# Fitting an antibody to an archaeal glutaredoxin

This site on a glutaredoxin from a Thermoprotei archaeon poses a mixed chemical problem. Its helices and loops expose aromatic and aliphatic side chains among charged ones, so a binder has to cover greasy patches without stranding the polar groups beside them.

Target: MPSVSRIYIKIKGDGGYWYQTVRDWILYIKDLLEEEYSIEVSLIEDKSRDDMPEVYINDKFVFKGVPGEEGYLIELLKKELDNMFSRGVRKDQLGHQ

Starting antibody Fv: VH: EVQLQQSGTVLARPGASVKMSCEASGYNFTEGWTHWLKKRPGQGLEWIGTIAPGLGKISYNQRFKGKAKLTAVTSTSTAYMELSSLTNEDSAVYYCTRPSPETPRPLDMDYWGQGTTLTVSS VL: DIQMTQTTSSLSASLGDRVTISCRASQDIYRLLTWYQQKPDGTVKLLIYYAKKLQSGVPSRFSGSGSGTDYSLTISNLEQEDVANYFCQQNFRLPATFGGGTKLEIK

Co-folded model of the target and the binder:
């Protein structure tokens, strides 16, 4: 029986144009990531920073700024998710193999 | 309301340089990307590069590195493209484009300038 | 670079017909595919983004489909105003690349 792990993607920033750009890109590809890794993705927004957007997965920093195109954003997110779910073993959260 | 007004037709000789402009109105010029495209008769569109003044970022298609130089002046909301060492292969219509300011999809081209025709002949 | 291929360069159909225009990418583009209409006067309009999302103001007889490498634009109930060149664009990776276009005519 597949157990669906929930992961949290947090975006921190000022809620302005560039923050919304990165947020909307994440929201678009959310379903692709959920299907590929057999996970549920929850987006957490933190608009309390007057700075360029920062993105975290389960509180681990992934990147800051605006990727040059949406494909690079996907690459950055998948690199971290691959680390979390490497070797094909499904995990409930970090630390379970 | 979003408008991109491009500079006029250019006639040039081989080896010269040309600088063309794309003046933006109806949106905050520092929010988003301005793209440049090349269209030759009988050929598909080519993406030359893009500039995002609000990020301080410029990206070029590898084919156009050294040929094209992109700049922008935020006080006049104007993007520029300079083409150098012109040859007959540079004869084309050049477009500037941008995504909708309301839907930040950076590589979508919602608004198009009218085009600048460049003719390079000896 | 990601190659975008539209194998049909021109297409002739009757008013009221349903037509489908294909676009193929040389690799997976994660549904980051946009369809454009270029009218005979040269003006360009974005029709479909993210492969299947209809742009505001575009008639519902236009629809998009596909995933991975294979994408389609469907126009149902063809009207005279649909005479145009239709081309796709991938917006997954730089450089942005375009299909060669499919010119639609009404016979």
């Amino acid at each position: 029986m597949p157990s669906v792990s929930r992961i949290y993607i947090k975006i921190k920033g000022d809620g302005g144009y560039w923050y919304q750009t990165v947020r909307d890109w994440i929201l678009y590809i959310k379903d692709l990531l959920e299907e590929e890794y057999s996970i549920e993705v929850s987006l957490i927004e933190d608009k309390s920073r007057d700075d360029m957007p920062e993105v975290y997965i389960n509180d681990k920093f992934v990147f800051k700024g605006v990727p040059g195109e949406e494909g690079y954003l996907i690459e950055l997110l998948k690199k971290e998710l691959d680390n979390m779910f490497s070797r094909g073993v499904r995990k409930d959260q970090l630390g379970h193999q | 309301e979003v408008q991109l007004q491009q500079s006029g037709t250019v006639l040039a000789r081989p080896g010269a340089s040309v600088k063309m402009s794309c003046e933006a109105s109806g949106y905050n010029f520092t929010e988003g990307w301005t793209h440049w495209l090349k269209k030759r008769p009988g050929q598909g569109l080519e993406w030359i590069g893009t500039i995002a003044p609000g990020l301080g970022k410029i990206s070029y298609n590898q084919r156009f590195k050294g040929k094209a130089k992109l700049t922008a002046v935020t006080s006049t909301s104007t993007a520029y493209m300079e083409l150098s060492s012109l040859t007959n292969e540079d004869s084309a219509v050049y477009y500037c484009t941008r995504p909708s300011p309301e839907t930040p999809r950076p590589l979508d081209m919602d608004y198009w300038g009218q085009g600048t025709t460049l003719t390079v002949s000896s | 670079d990601i190659q975008m291929t539209q194998t049909t360069s021109s297409l002739s159909a009757s008013l009221g017909d349903r037509v489908t225009i294909s676009c193929r990418a040389s690799q997976d583009i994660y549904r980051l595919l946009t369809w454009y209409q270029q009218k005979p006067d040269g003006t360009v309009k974005l029709l479909i983004y993210y492969a299947k999302k209809l742009q505001s103001g575009v008639p519902s007889r236009f629809s998009g489909s596909g995933s991975g490498t294979d994408y389609s634009l469907t126009i149902s109930n063809l009207e005279q105003e649909d005479v145009a060149n239709y081309f796709c664009q991938q917006n997954f990776r730089l450089p942005a690349t375009f299909g060669g276009g499919t010119k639609l005519e009404i016979k």

All structures and effects on binding here are computed predictions, not measurements. Numbering runs sequentially along each chain rather than by an antibody scheme. Binder residues are labelled heavy or light, and all others belong to the target.

## Round 1: heavy G32Q/G54W

If heavy G32Q/G54W is tested, it is expected to come out far behind the starting design. Both glycines, in CDR-H1 and CDR-H2, only graze the target. The new tryptophan rests on W18, but heavy W33 loses T21 and heavy K57 loses its hydrogen bond to the V66 backbone. Added bulk may disturb these loops, though neither change can be blamed alone.

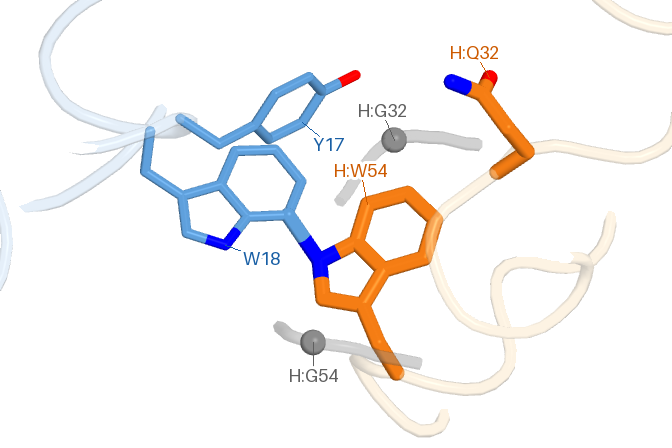
Heavy G32Q/G54W near Y17 and W18, with old side chains gray, new ones orange and target residues blue. The close-ups each come from a single predicted structure, whose polar contacts are dashed; the text follows the consensus of the predictions, so the two can differ.

## Round 2: light Y50V

The light Y50V variant shows better predicted binding and becomes the running best. Valine in CDR-L2 lies against Y28, as tyrosine does. Elsewhere, heavy P104 reaches Q20, heavy P106 reaches T21, and light R31 gains a hydrogen bond to the Y28 backbone. The smaller side chain may let the surrounding loops settle closer.

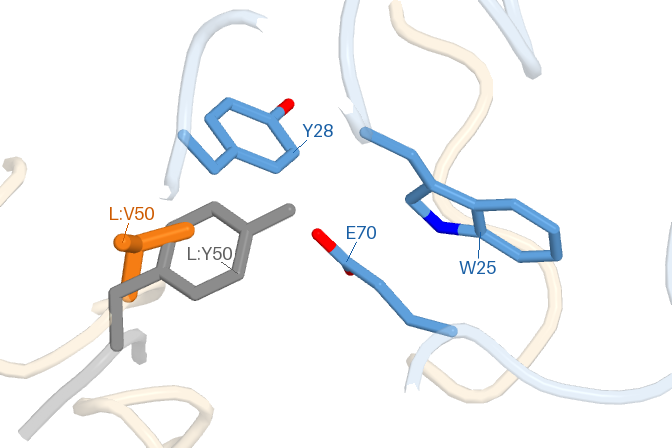
Light Y50V with target W25, Y28 and E70.

## Round 3: heavy K57F

If the binder undergoes heavy K57F, its complex is predicted to form about as readily, and the change is not kept. This CDR-H2 position trades a hydrogen bond to the V66 backbone for ring contact with G68. The gain and loss plausibly cancel.

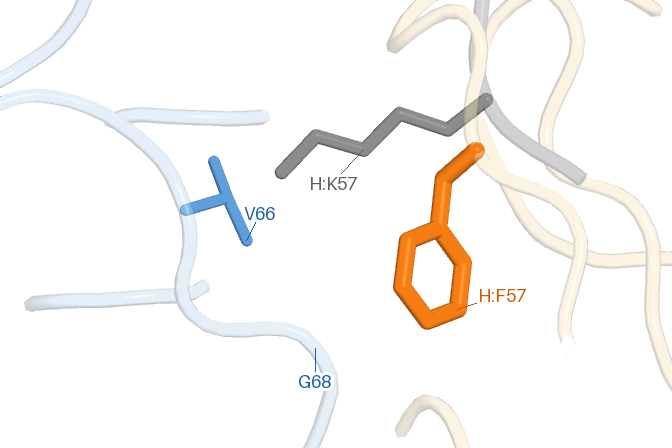
Heavy K57F with target V66 and G68.

## Round 4: heavy T30Y

Modelled binding after heavy T30Y is essentially unchanged, so threonine stays. Either residue at this CDR-H1 position only brushes W18. An aromatic ring seems to offer little without a surface to cover.

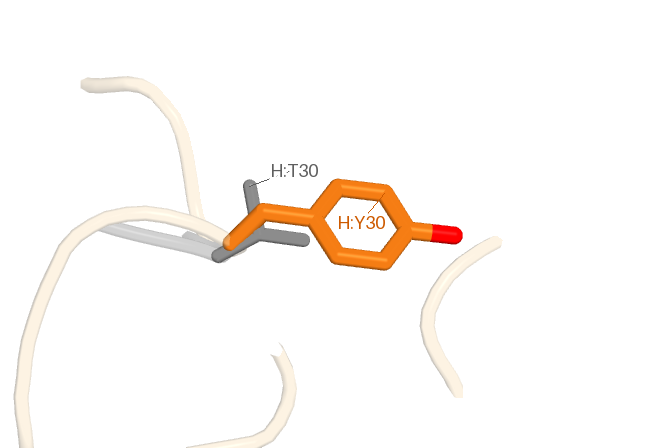
Heavy T30Y, with no target residue near enough to draw.

## Round 5: light F92L

Light F92L is predicted to leave the complex about as stable, and is not adopted. Leucine in CDR-L3 preserves the packing and backbone hydrogen bond with G71 but gives up I74, while light Y49 loses Y28. The ring appears dispensable when another hydrophobic side chain covers G71.

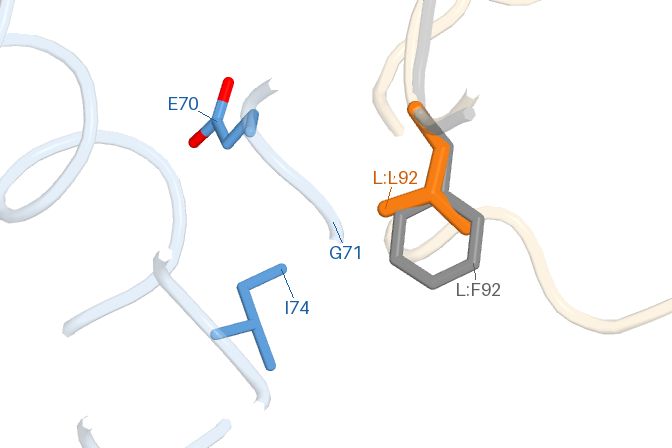
Light F92L with target E70, G71 and I74.

## Round 6: heavy L55R

Heavy L55R is expected to come out behind the running best. Arginine in CDR-H2 touches the same W18, M52 and V66 as leucine, but heavy K57 loses its bond to the V66 backbone. This hydrophobic patch probably suits a charged group poorly, since burying a charge strips away its water.

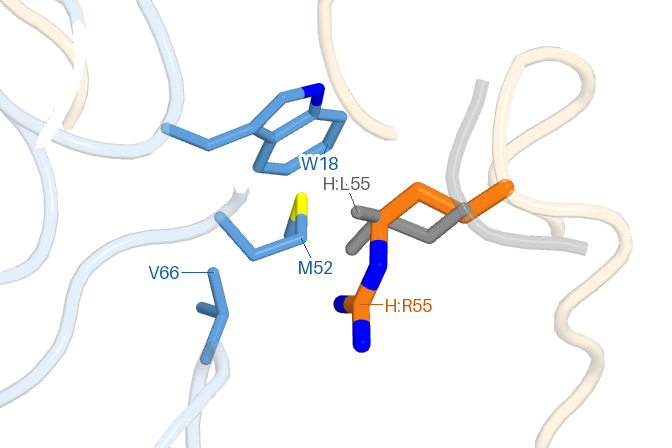
Heavy L55R with target W18, M52 and V66.

## Round 7: light Y30K

The light Y30K variant shows much poorer predicted binding. Tyrosine in CDR-L1 does two jobs, lying against target L32 and I74 and hydrogen bonding to K78. Lysine does neither, and sets a positive charge beside K78. The three contacts gained in round 2 also vanish, and new ones, including a salt bridge from light R31 to E35, apparently cannot compensate.

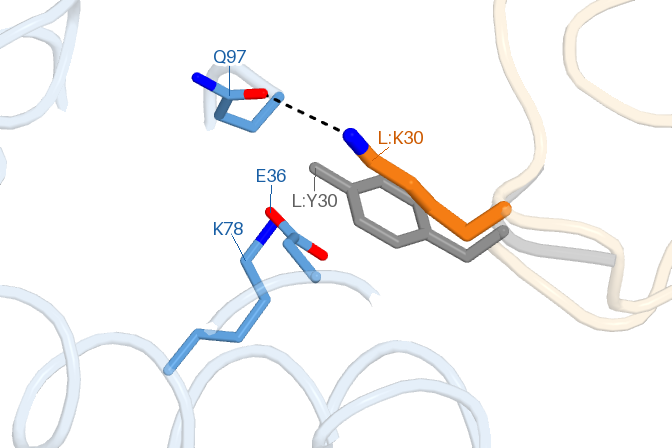
Light Y30K with target E36, K78 and Q97, the old binder overlaid on the new pose.

## Round 8: light Y30L

With light Y30L, the complex is predicted to form less readily. Leucine avoids the charge repulsion, but only skims target L32, I74 and K78 and cannot supply the hydrogen bond. The round 2 contacts go again, although heavy R105 gains a salt bridge to E70. Hydrophobicity without tyrosine's reach seems insufficient.

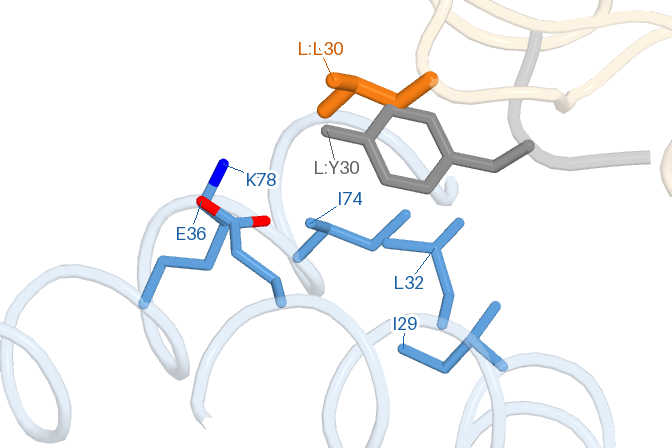
Light Y30L with target I29, L32, E36, I74 and K78.

## Round 9: light F92H/L94A

Computed binding after light F92H/L94A is greatly reduced. Both CDR-L3 positions keep their backbone hydrogen bonds, but histidine loses I74 and alanine no longer nestles against E69. Losing the I74 contact is tolerated in round 5, so histidine's polarity, alanine's small size or both may be responsible.

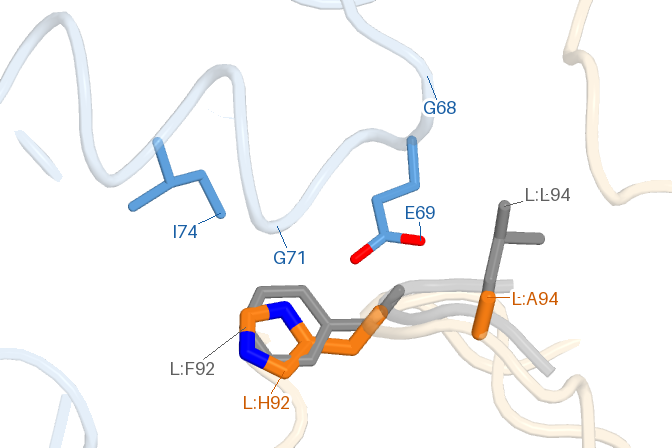
Light F92H/L94A with target G68, E69, G71 and I74.

## Round 10: light Y30E

The predicted outcome of light Y30E is a less stable complex. Glutamate forms a salt bridge with K78, but sits near the like charge of E36 and abandons tyrosine's packing on target L32 and I74. The round 2 contacts disappear too. Lysine, leucine and glutamate all give up that packing, which suggests that it matters more than charge pairing.

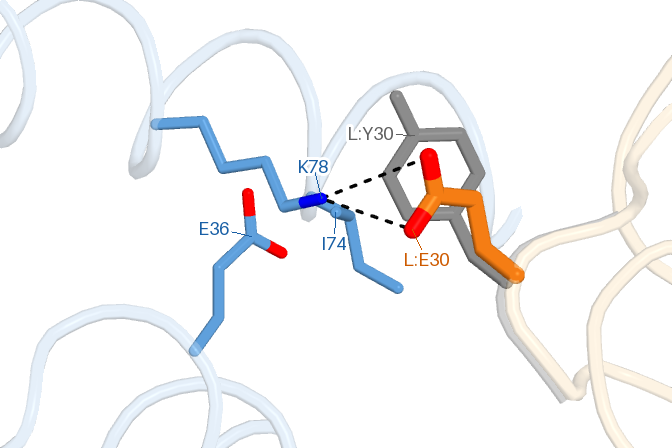
Light Y30E with target E36, I74 and K78, the old binder overlaid on the new pose.

## Round 11: heavy L107N

If heavy L107N is tested, it is expected to come out ahead, so it joins light Y50V in the running best. Leucine at this CDR-H3 position has no consistent target contact, and asparagine only grazes G68 and E69. A polar residue may sit more comfortably beside this acidic loop, but the contacts do not explain the gain.

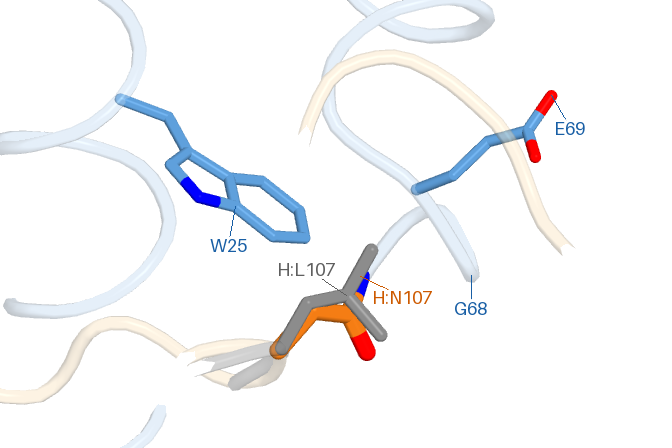
Heavy L107N with target W25, G68 and E69.

## Round 12: heavy E31S/light L32I

The heavy E31S/light L32I variant shows poorer predicted binding. Serine in CDR-H1 still meets Y17, and isoleucine in CDR-L1 still meets E70. Heavy R98 loses a hydrogen bond to Y17, which may contribute, but the effects of the two changes cannot be separated.

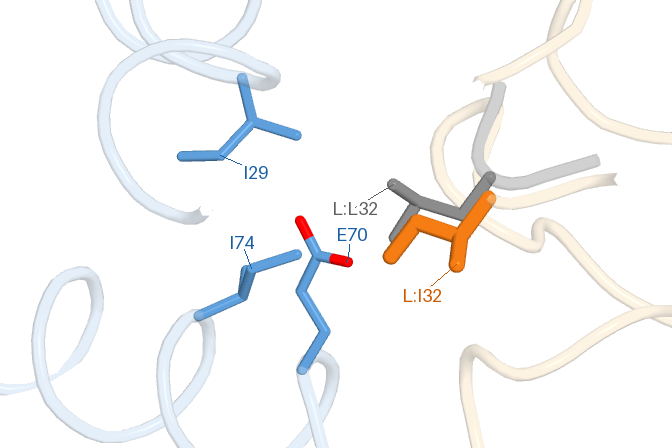
Light L32I with target I29, E70 and I74.

## Round 13: heavy G32K/light Y30W

If the binder undergoes heavy G32K/light Y30W, its complex is predicted to form less readily. Tryptophan spreads over target I29, L32, L33, I74 and K78, without tyrosine's hydrogen bond. Lysine presses against Y17, while heavy E31 loses that residue and heavy L55 loses M52 and V66. Local gains seem outweighed by these losses, and tryptophan's own effect remains unknown.

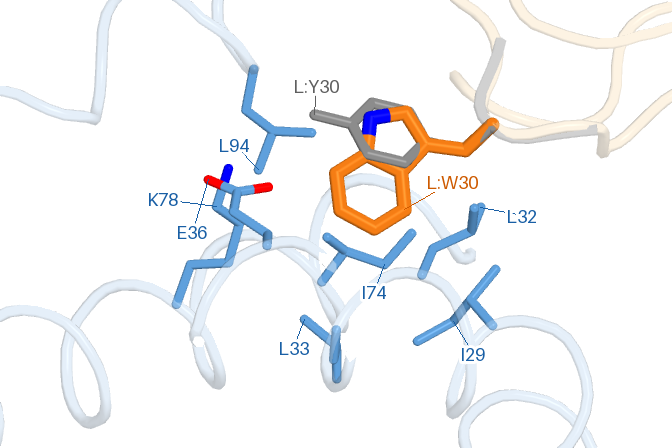
Light Y30W with target residues including I29, L32, L33, I74 and K78.

## Round 14: heavy K57Q/P106A

Modelled binding after heavy K57Q/P106A is improved, and both changes enter the running best. Glutamine keeps the hydrogen bond to the V66 backbone without a charge. Alanine gives up proline's packing on T21 and W25, and the CDR-H3 contacts rearrange: heavy P104 moves from Y17 and Q20 to Y28, and heavy R105 meets Y17. Heavy W33 also gains W25, while heavy R98 loses its bond to Y17. Removing a rigid proline may let the loop refit, but neither change is tested alone.

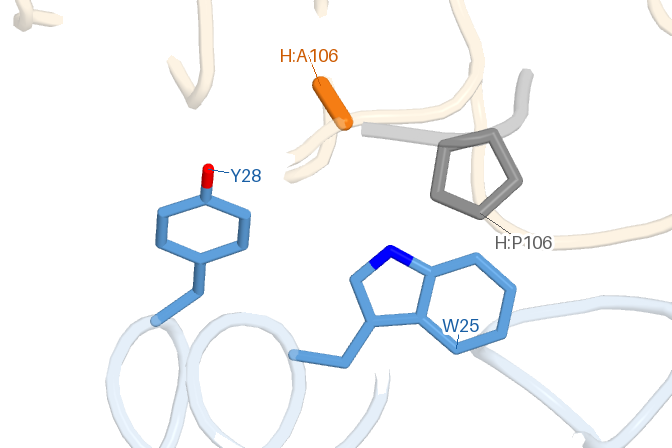
Heavy P106A with target W25 and Y28, the old binder overlaid on the new pose.

## Round 15: heavy G32N

Heavy G32N is predicted to destabilize the complex severely. Asparagine packs against and hydrogen bonds to Y17, which glycine hardly reaches, yet heavy R105 loses its contacts with Q20 and its backbone hydrogen bond to D24. Every variant replacing this glycine falls behind, and this one isolates the position. Its small size or backbone freedom probably helps neighbouring loops fit.

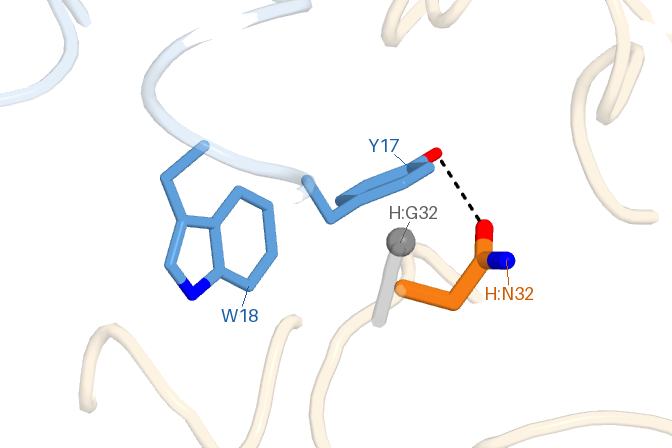
Heavy G32N with target Y17 and W18.

## Round 16: heavy P104E

Heavy P104E is expected to come out behind the running best. Proline in CDR-H3 lies against Y28, whereas glutamate scarcely touches it, and heavy R105 loses its backbone hydrogen bonds to D24 and Y28. The proline ring may both supply nonpolar surface and hold its neighbour in place.

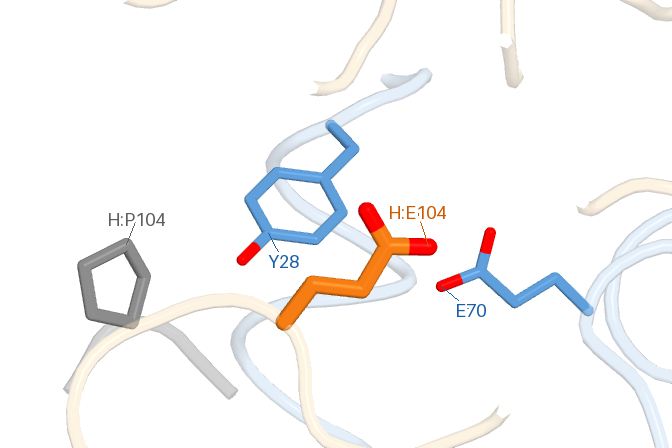
Heavy P104E with target Y28 and E70, the old binder overlaid on the new pose.

## The resulting design

The overall best is the round 14 design, carrying light Y50V and heavy K57Q/P106A/L107N. Its predicted binding is far better than that of the start, and its interface is modelled with confidence.

Final sequence: VH: EVQLQQSGTVLARPGASVKMSCEASGYNFTEGWTHWLKKRPGQGLEWIGTIAPGLGQISYNQRFKGKAKLTAVTSTSTAYMELSSLTNEDSAVYYCTRPSPETPRANDMDYWGQGTTLTVSS VL: DIQMTQTTSSLSASLGDRVTISCRASQDIYRLLTWYQQKPDGTVKLLIYVAKKLQSGVPSRFSGSGSGTDYSLTISNLEQEDVANYFCQQNFRLPATFGGGTKLEIK

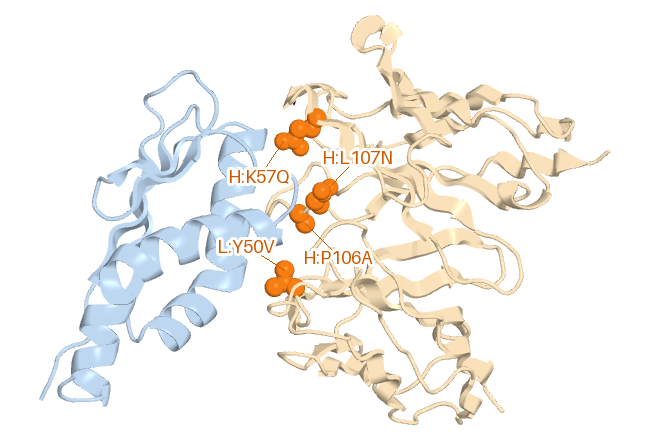
The final complex, with the target pale blue, the binder pale orange and side chains that differ from the start as orange spheres.

## What this target wants

The predictions favor hydrophobic cover on two patches. Heavy W33 and heavy L55 cover the region around W18 and V66, while light Y30 covers target L32 and I74 and bonds to K78. Between them, heavy P104 and a compact light V50 meet Y28, heavy R105 lies along Y17 to D24, and light R31 pairs with D31.

Around the target's loop, the models favor phenylalanine or leucine at light 92, alongside light L94 on E69 and light R93 bridging to E69 and E75. They prefer asparagine to leucine at heavy 107, and favor heavy Q57 and heavy A106 as a pair.

They argue against enlarging heavy G32, placing charge at heavy 55, heavy 104 or light 30, removing the ring at light 30, and trimming the packing at light 92 and 94 together. A new contact at the changed residue is not enough: what happens to its neighbours appears to count as much.